# Mutating a nanobody against cytochrome c oxidase assembly protein

The target, cytochrome c oxidase assembly protein from Bacillales: MKLRAALFLCAVTLMLSACNHTIETNMSEMMPDFKFVTQDDEPLGLEDLKGDWWIAYFSYTNCETICPRTTANMVSIQEELKEEGLTPQIISFGIDPERDTQDVLKNYAMDYGADLSTMSFLTGYDFETVRDLSMNTFHSILEKGALDQRAHSYFFYLVSPKGEVVKKYDGITKSQNELLVEDVKTVSGK

The starting nanobody, numbered sequentially like the target: EVQLVESGGGLVQPGGSLRLSCAASGFTVSRFFMYWVRQAPGKGLEWVSEITGSRGRTKYPDSVKGRFTISRDNAKNTLYLQMNSLRPEDTAVYYCAKRNGLGGPDSFDYRGQGTLVTVSS

This is the structural model for those sequences.
């Protein structure tokens, strides 16, 4: 094979590798069907999210420890992705639905500077419902305790267009936040 | 304890109207998706109306759209179904139902005992 032909073939191979949309995964759980209510009192369900990659995490407004850091980090991730021209849906499954009404969640989201055109804070269900979702789909303990120090997920989760949770990321670790951004860019062809 | 008690069913002529009521206890109806569903003889459950959210957004299947109206009275924690222009095919046991929002469209946490509506000349 001529040297010029070999160099051209290597360049084509490298370009084909750069078009790879796959990421390393560490989870494989199908989302159940759901229909909940957003902070804007709009229905939102799995059927509205299927067809695109989206991000999930858990929060509640009376959390004074971990949730301020994870919500601030998620808003920063939203902003960084937007600068890259990417607007995946970001879903917060509220874990204190009895106290966190739609208006309470809206004020909370606005206080963090969230862009509510592509980020939604969900309520409209019982605690047991979100506990079952957390435990059975996201493999994360969620318990109602005496204090706000209850064990609950501070992970971010990437969900595929078919509704499969494929990867979790530590939501308070900078390198994991960066990895989530990079993985979203990869699966979106950037 | 969650309870749903339907009332207001009966015998009505085609073209007639009925108003069903559902008294709810043990939860706040405005926090959840609430439904009227029906079961005709020998058939499965069919949803016929949905109301949700604090503003009470509503949705209907084509089979009843324009004829049925779901509403609620949050002060009484009560759900209503106004049924107008009734047809023989509307004959069914009608249930109000509460949903927590997980599972498929027929996945309900609770429903009442039902109230029979018979549309017959």
């Amino acid at each position: 094979m001529k040297l010029r032909a070999a160099l051209f073939l290597c360049a084509v191979t490298l370009m084909l590798s750069a078009c790879n949309h796959t990421i390393e995964t560490n989870m494989s759980e199908m989302m159940p069907d759901f229909k909940f209510v957003t902070q804007d009192d709009e229905p939102l369900g799995l059927e509205d999210l299927k067809g695109d990659w989206w991000i999930a995490y858990f929060s509640y407004t009376n959390c004074e420890t971990i949730c301020p850091r994870t919500t601030a980090n998620m808003v920063s991730i939203q902003e960084e992705l937007k600068e890259e021209g990417l607007t995946p849906q970001i879903i917060s499954f509220g874990i204190d639905p009895e106290r966190d009404t739609q208006d309470v969640l809206k004020n909370y989201a606005m206080d963090y500077g969230a862009d509510l055109s592509t980020m939604s804070f969900l309520t409209g269900y019982d605690f047991e419902t979100v506990r079952d979702l957390s435990m059975n789909t996201f493999h994360s303990i969620l318990e109602k305790g005496a204090l706000d120090q209850r064990a609950h997920s501070y992970f971010f989760y990437l969900v595929s267009p078919k509704g499969e949770v494929v990867k979790k990321y530590d939501g308070i670790t900078k390198s994991q936040n960066e990895l989530l951004v990079e993985d979203v860019k990869t699966v979106s062809g950037k | 304890e969650v309870q749903l008690v339907e009332s207001g069913g009966g015998l009505v002529q085609p073209g007639g109207s009925l108003r069903l009521s559902c008294a709810a206890s043990g939860f706040t109806v405005s926090r959840f998706f609430m439904y009227w569903v029906r079961q005709a003889p020998g058939k499965g459950l069919e949803w016929v109306s949905e109301i949700t959210g604090s503003r009470g957004r509503t949705k209907y299947p084509d089979s009843v759209k324009g004829r049925f109206t779901i509403s609620r009275d949050n002060a009484k924690n009560t759900l209503y179904l106004q049924m107008n222009s009734l047809r023989p095919e509307d004959t069914a046991v009608y249930y109000c139902a509460k949903r927590n929002g997980l599972g498929g469209p027929d996945s309900f946490d609770y429903r009442g005992q039902g109230t029979l509506v018979t549309v017959s000349s």

All structures and outcomes here are computed predictions, untested by experiment.

Mutant 1. E50->Y probably made a worse binder than the starting design. The binder's E50, in CDR2, had formed a salt bridge with target K35. Tyrosine removed that charge and added bulk, either of which could have hurt, and the mutant could not be placed reliably on the target.

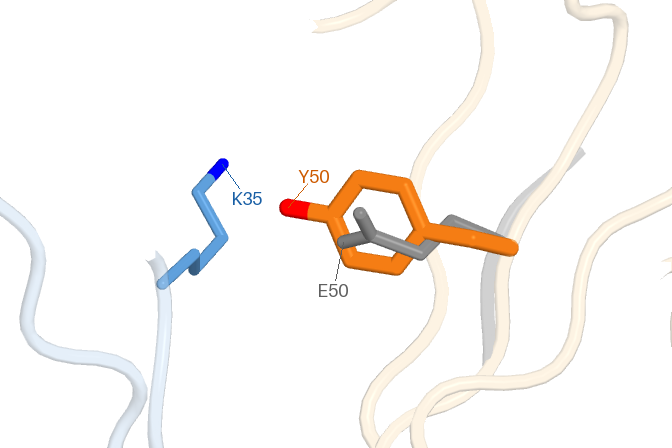
E50->Y beside target K35, with the old side chain gray, the new one orange and target residues blue. In every panel, a dashed line is a polar contact in that particular model; some don't hold up in repeat predictions, and the text doesn't count them.

Mutant 2. With G101->D and G103->L in CDR3, binding was expected to decrease relative to the start. These glycines had made backbone-to-backbone hydrogen bonds with target K35 and D33, respectively. No dependable complex emerged. Added side chains may have hindered the close approach of the backbones, though neither mutation could be blamed individually.

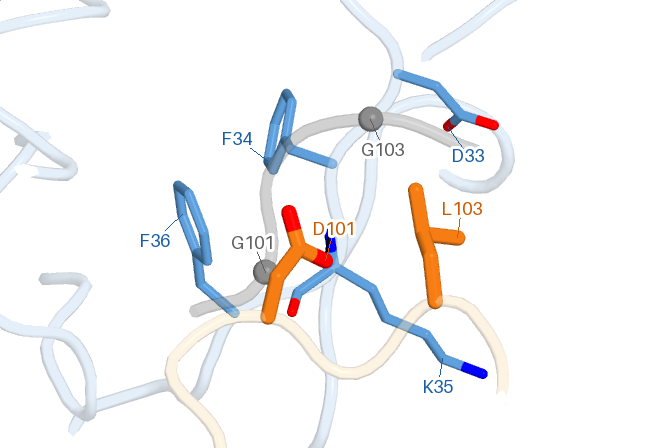
G101->D and G103->L with target D33, F34, K35 and F36.

Mutant 3. The predicted effect of F33->S on binding was unfavorable. The binder's F33, in CDR1, had rested against target K35, F36, V37 and P43. Small, polar serine presumably could not cover this largely nonpolar patch, and the binding geometry became uncertain.

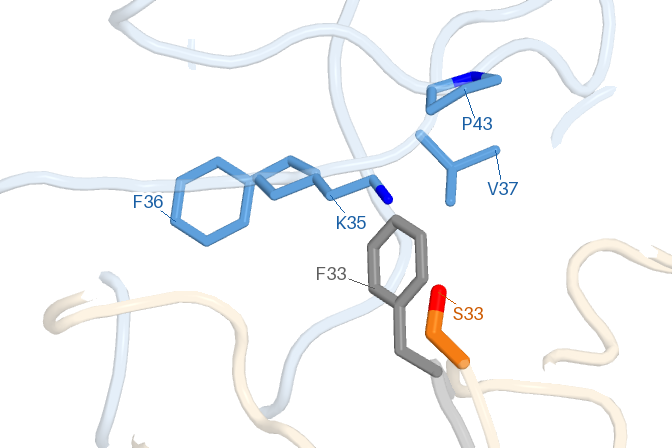
F33->S with target K35, F36, V37 and P43.

Mutant 4. F33->H and N100->R together yielded a looser predicted binder. Histidine offered a more polar ring to the same patch, while arginine lengthened a CDR3 residue that had lain against target T129. Without a trustworthy pose, the cause remained unclear. The starting design was still the best design so far.

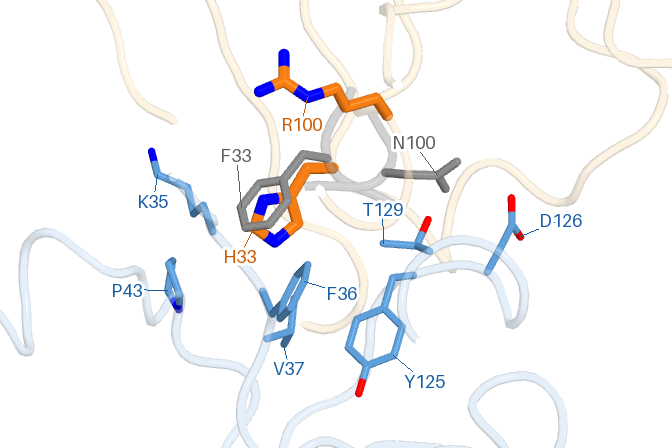
F33->H and N100->R laid onto the earlier design's pose, with target residues including F36, V37, P43 and T129.

Mutant 5. Under T52->Y, predicted affinity rose sharply. Threonine at this CDR2 position had only grazed target V37, whereas tyrosine packed against target P43. Aromatic rings sit well on proline, and the longer side chain probably filled space that threonine could not reach. This mutation was carried forward.

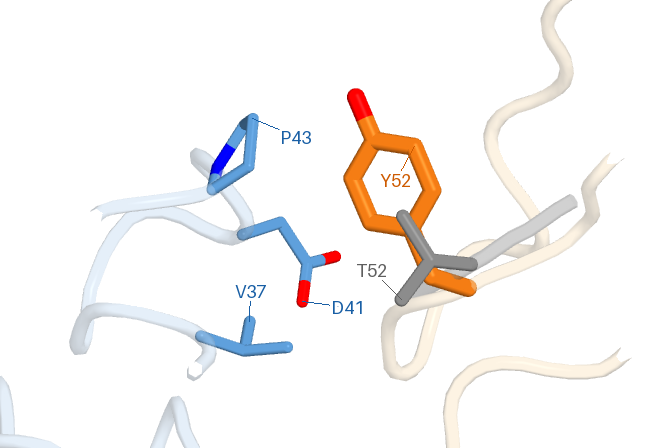
T52->Y with target V37, D41 and P43.

Mutant 6. S54->H was probably neutral for binding, compared with the best design so far. Histidine kept this CDR2 position's backbone hydrogen bond to target D41 but lost the bond from the serine side chain, suggesting that the hydroxyl contributed little. The mutation was not kept.

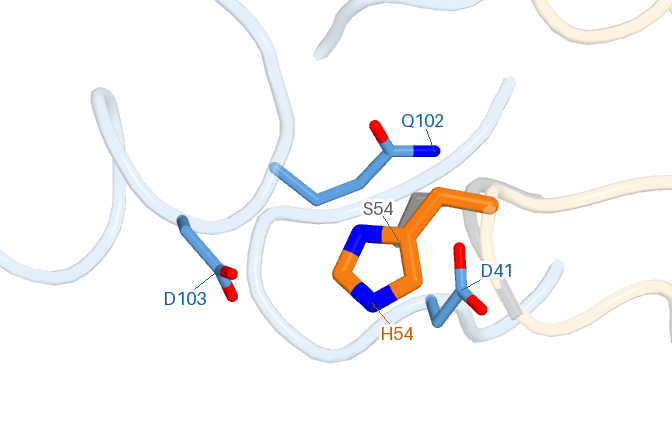
S54->H with target D41, Q102 and D103.

Mutant 7. With S54->R and R55->G, binding was expected to stay about level. Both CDR2 positions retained backbone hydrogen bonds to target D41. Removing the binder's R55 side chain cost its packing and salt bridge with target D41 and its hydrogen bond to the backbone of target D40. The new R54 leaned on target Q102, perhaps compensating. Neither mutation was adopted.

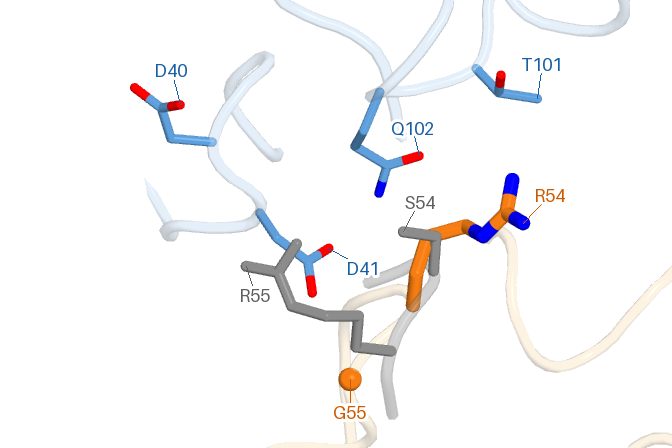
S54->R and R55->G with target D40, D41, T101 and Q102.

Mutant 8. The computed effect of Y52->R with G53->H was strongly unfavorable. The pair removed the ring that had covered target P43 and enlarged a CDR2 glycine that had only brushed target D41 and Q102. Lost packing and crowding were both plausible causes, but there was no reliable structure to distinguish them.

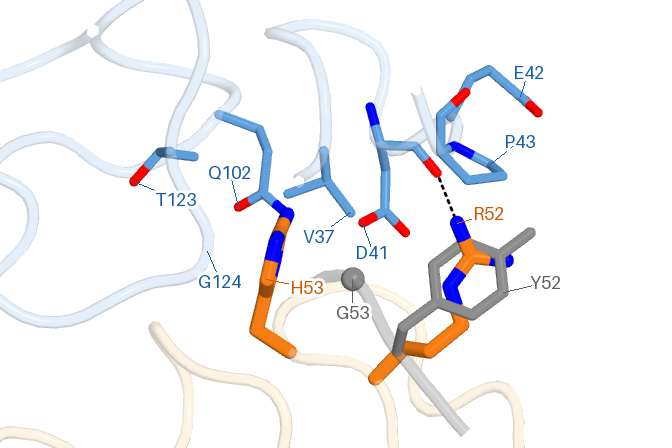
Y52->R and G53->H with target residues including V37, D41, P43 and Q102.

Mutant 9. G53->Y, applied alone, yielded a much looser predicted binder. Tyrosine gained packing against target D41, but binder R31 lost its packing on target E98 and its hydrogen bond to the backbone of target Y125. Binder R55 also lost its bond to the backbone of target D40. Accommodating the ring probably shifted the binder, so a local gain came with losses elsewhere.

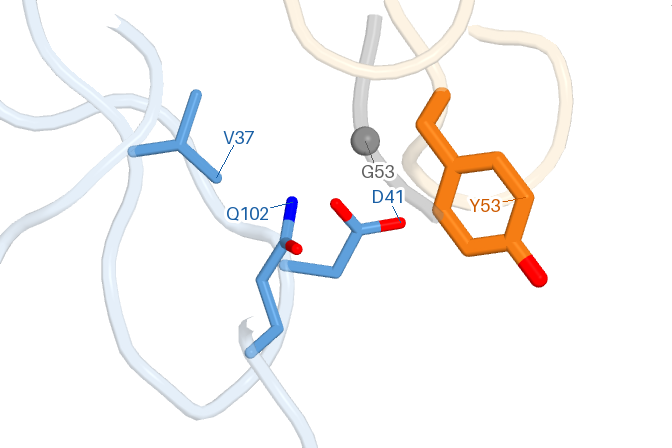
G53->Y with target V37, D41 and Q102.

Mutant 10. Under R99->F and L102->F in CDR3, modelled affinity moved upward. Binder F99 packed against target K35 as arginine had, but without bringing like charges together. Binder F102 kept leucine's contacts with target P32, F36, T129 and L133 and added target F34. Elsewhere, binder Y35 gained a hydrogen bond to target K35, and the backbone of binder N100 gained one to target T129, while binder R55 lost its bond to target D40. Reduced repulsion or fuller nonpolar packing could have explained the gain, and both mutations were carried forward.

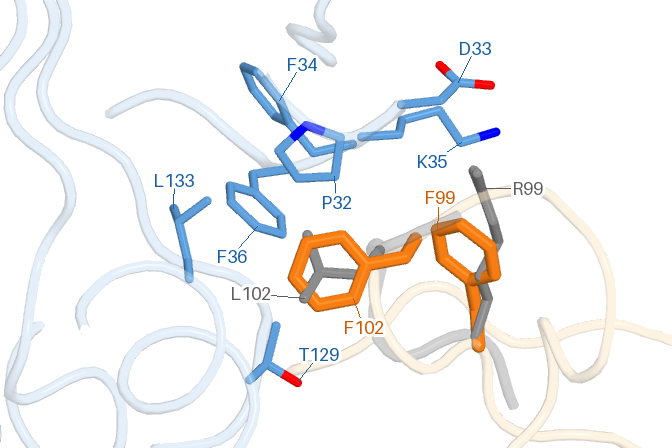
R99->F and L102->F with target residues including P32, F34, K35, F36, T129 and L133.

Mutant 11. S54->K with G103->V probably made a better binder, and both positions kept their backbone hydrogen bonds. Lysine exchanged serine's side-chain bond to target D41 for a salt bridge with target D103, while valine added packing against target D33. Binder R55 gained a salt bridge with target E42, and binder F102 lost contact with target F36. Better charge pairing, extra packing or both may have helped. This became the best design so far.

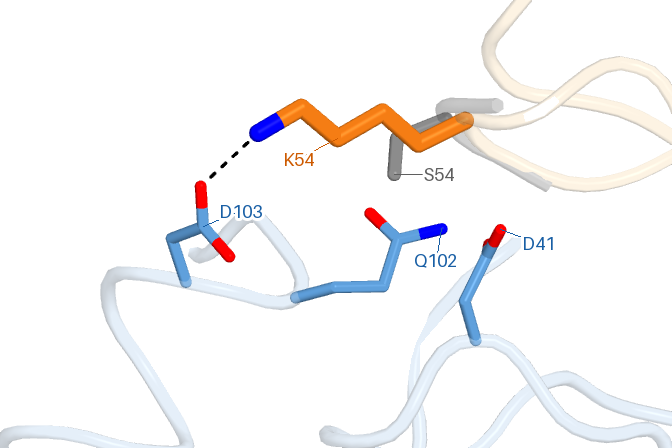
S54->K with target D41, Q102 and D103.

Mutant 12. With R31->V and F33->I in CDR1, binding was expected to fall steeply. Arginine had hydrogen-bonded to the backbones of target P97 and Y125 and rested on target E98, whereas valine scarcely reached target G124. Isoleucine kept contact with target K35 and V37 but lost F36 and P43. Binder F102 regained target F36, apparently too little to offset the combined losses.

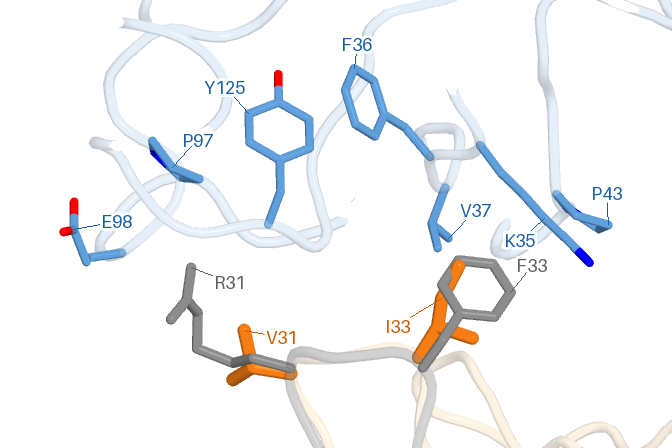
R31->V and F33->I with target K35, F36, V37, P43, P97, E98 and Y125.

Mutant 13. The predicted effect of E50->D on binding was unfavorable. Aspartate still formed the salt bridge with target K35, so the contacts did not explain the decline. The shorter side chain may have made that bridge with poorer geometry.

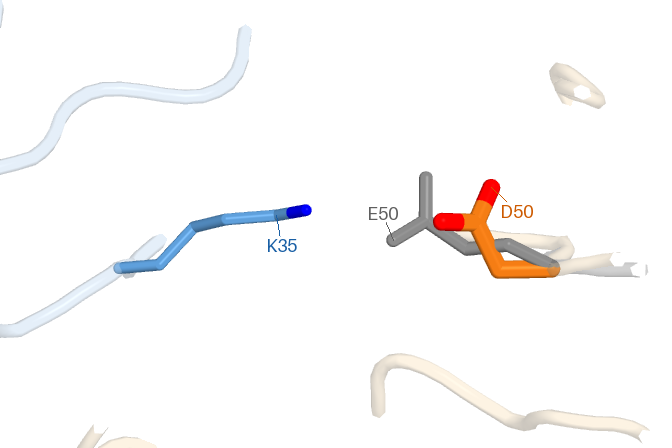
E50->D with target K35.

Mutant 14. F32->R and R57->K yielded a binder predicted to be roughly equivalent to the best design so far. In CDR1, arginine kept the packing on target Y125 and replaced packing on target D126 with a salt bridge. In CDR2, lysine preserved the bridge to target E42. Binder R31 switched a hydrogen bond from the backbone of target Y125 to that of target E98, and binder R55 gained packing on target D41. These exchanges seemed to balance, and the pair was not kept.

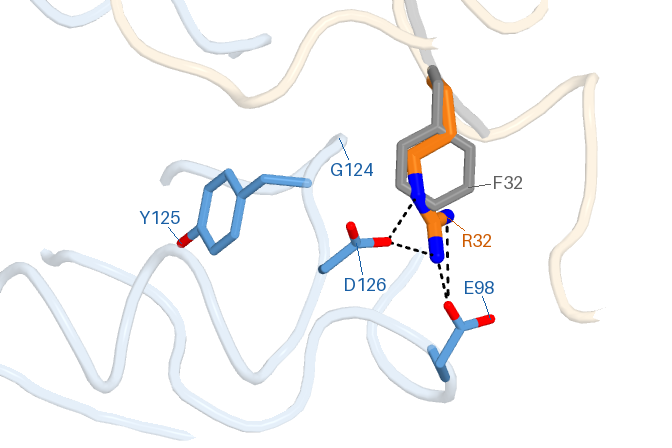
F32->R with target E98, G124, Y125 and D126.

Mutant 15. Under G101->F, predicted affinity dropped sharply, and no convincing bound arrangement was found. The binder's glycine had bonded backbone to backbone with target K35, an approach that probably left no room for a ring.

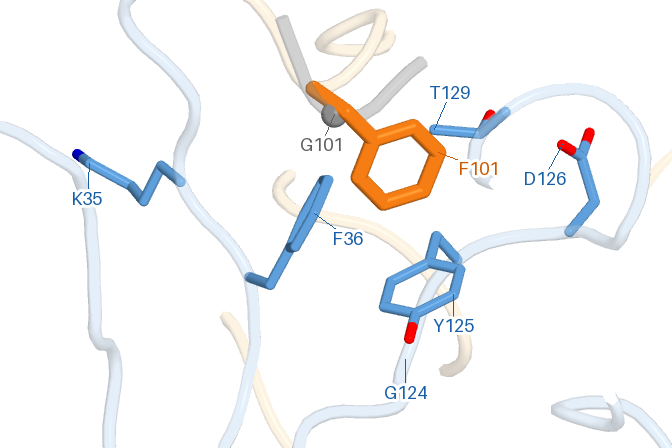
G101->F with target residues including K35, F36, Y125 and T129.

Mutant 16. R55->K with F99->N probably made a far worse binder. Lysine kept the backbone hydrogen bond to target D41 but, despite its positive charge, lost arginine's salt bridges with target D41 and E42. Asparagine gave up the packing on target K35 and found no lasting partner. Contact with target F34 also passed from binder F102 to binder V103. Either mutation could have driven the decline.

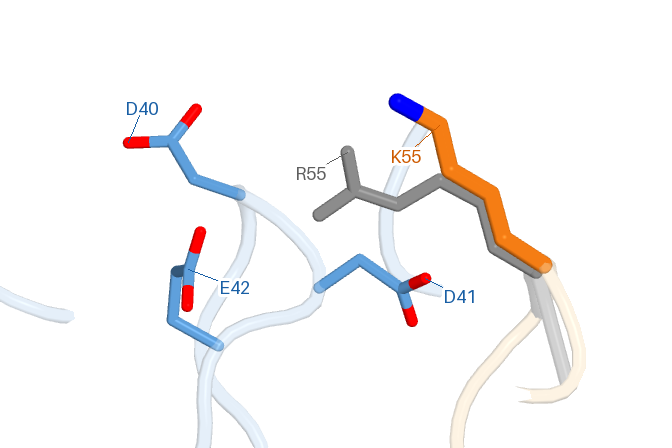
R55->K with target D40, D41 and E42.

Mutant 17. With N100->K and G101->V, binding was expected to decrease greatly. Binder position 100 lost its backbone hydrogen bond to target T129. Valine packed against that threonine but lacked glycine's backbone bond to target K35. Binder F99 also came away from target K35, and binder V103 lost both its bond and its packing with target D33, suggesting that much of CDR3 had been displaced.

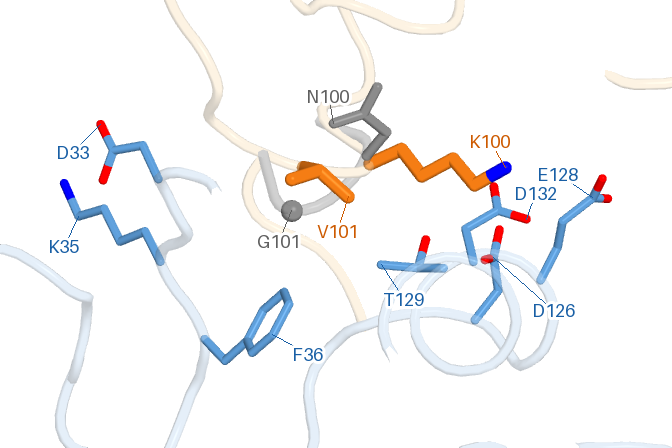
N100->K and G101->V with target residues including D33, K35, F36 and T129.

The best design overall was mutant 11, which carried T52->Y, S54->K, R99->F, L102->F and G103->V. It was predicted to bind far better than the start, with a confidently modelled interface.

Its sequence: EVQLVESGGGLVQPGGSLRLSCAASGFTVSRFFMYWVRQAPGKGLEWVSEIYGKRGRTKYPDSVKGRFTISRDNAKNTLYLQMNSLRPEDTAVYYCAKFNGFVGPDSFDYRGQGTLVTVSS

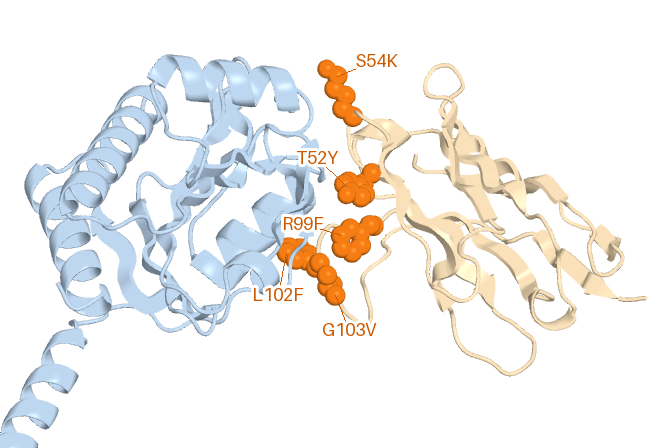
The final complex, with the target pale blue, the binder pale orange and side chains that differ from the start shown as orange spheres.

Against this target, the predictions favored aromatic side chains on the nonpolar surfaces. Binder F33 covered target K35, F36, V37 and P43, and binder Y52, the only improvement isolated as a single mutation, also rested on P43. Binder F99 and F102, favored as a pair, lay on target K35 and on the patch around target P32, F34 and L133, respectively.

They also favored complementary charge with enough reach. Glutamate at binder position 50 suited target K35 better than aspartate or tyrosine did. Binder K54, R55 and R57 met the acidic target residues D103, D41 and E42, binder K98 paired with target D126, and binder R31 reached the target backbone. Binder positions 32, 54 and 57 appeared relatively tolerant.

Finally, the predictions favored preserving the backbone bonds from CDR3 to target D33, K35 and T129, with valine accepted at binder position 103. They argued against replacing binder F33 with smaller or more polar residues, and against adding side chains at binder G53 or G101, where every mutant tried, alone or paired, fared worse.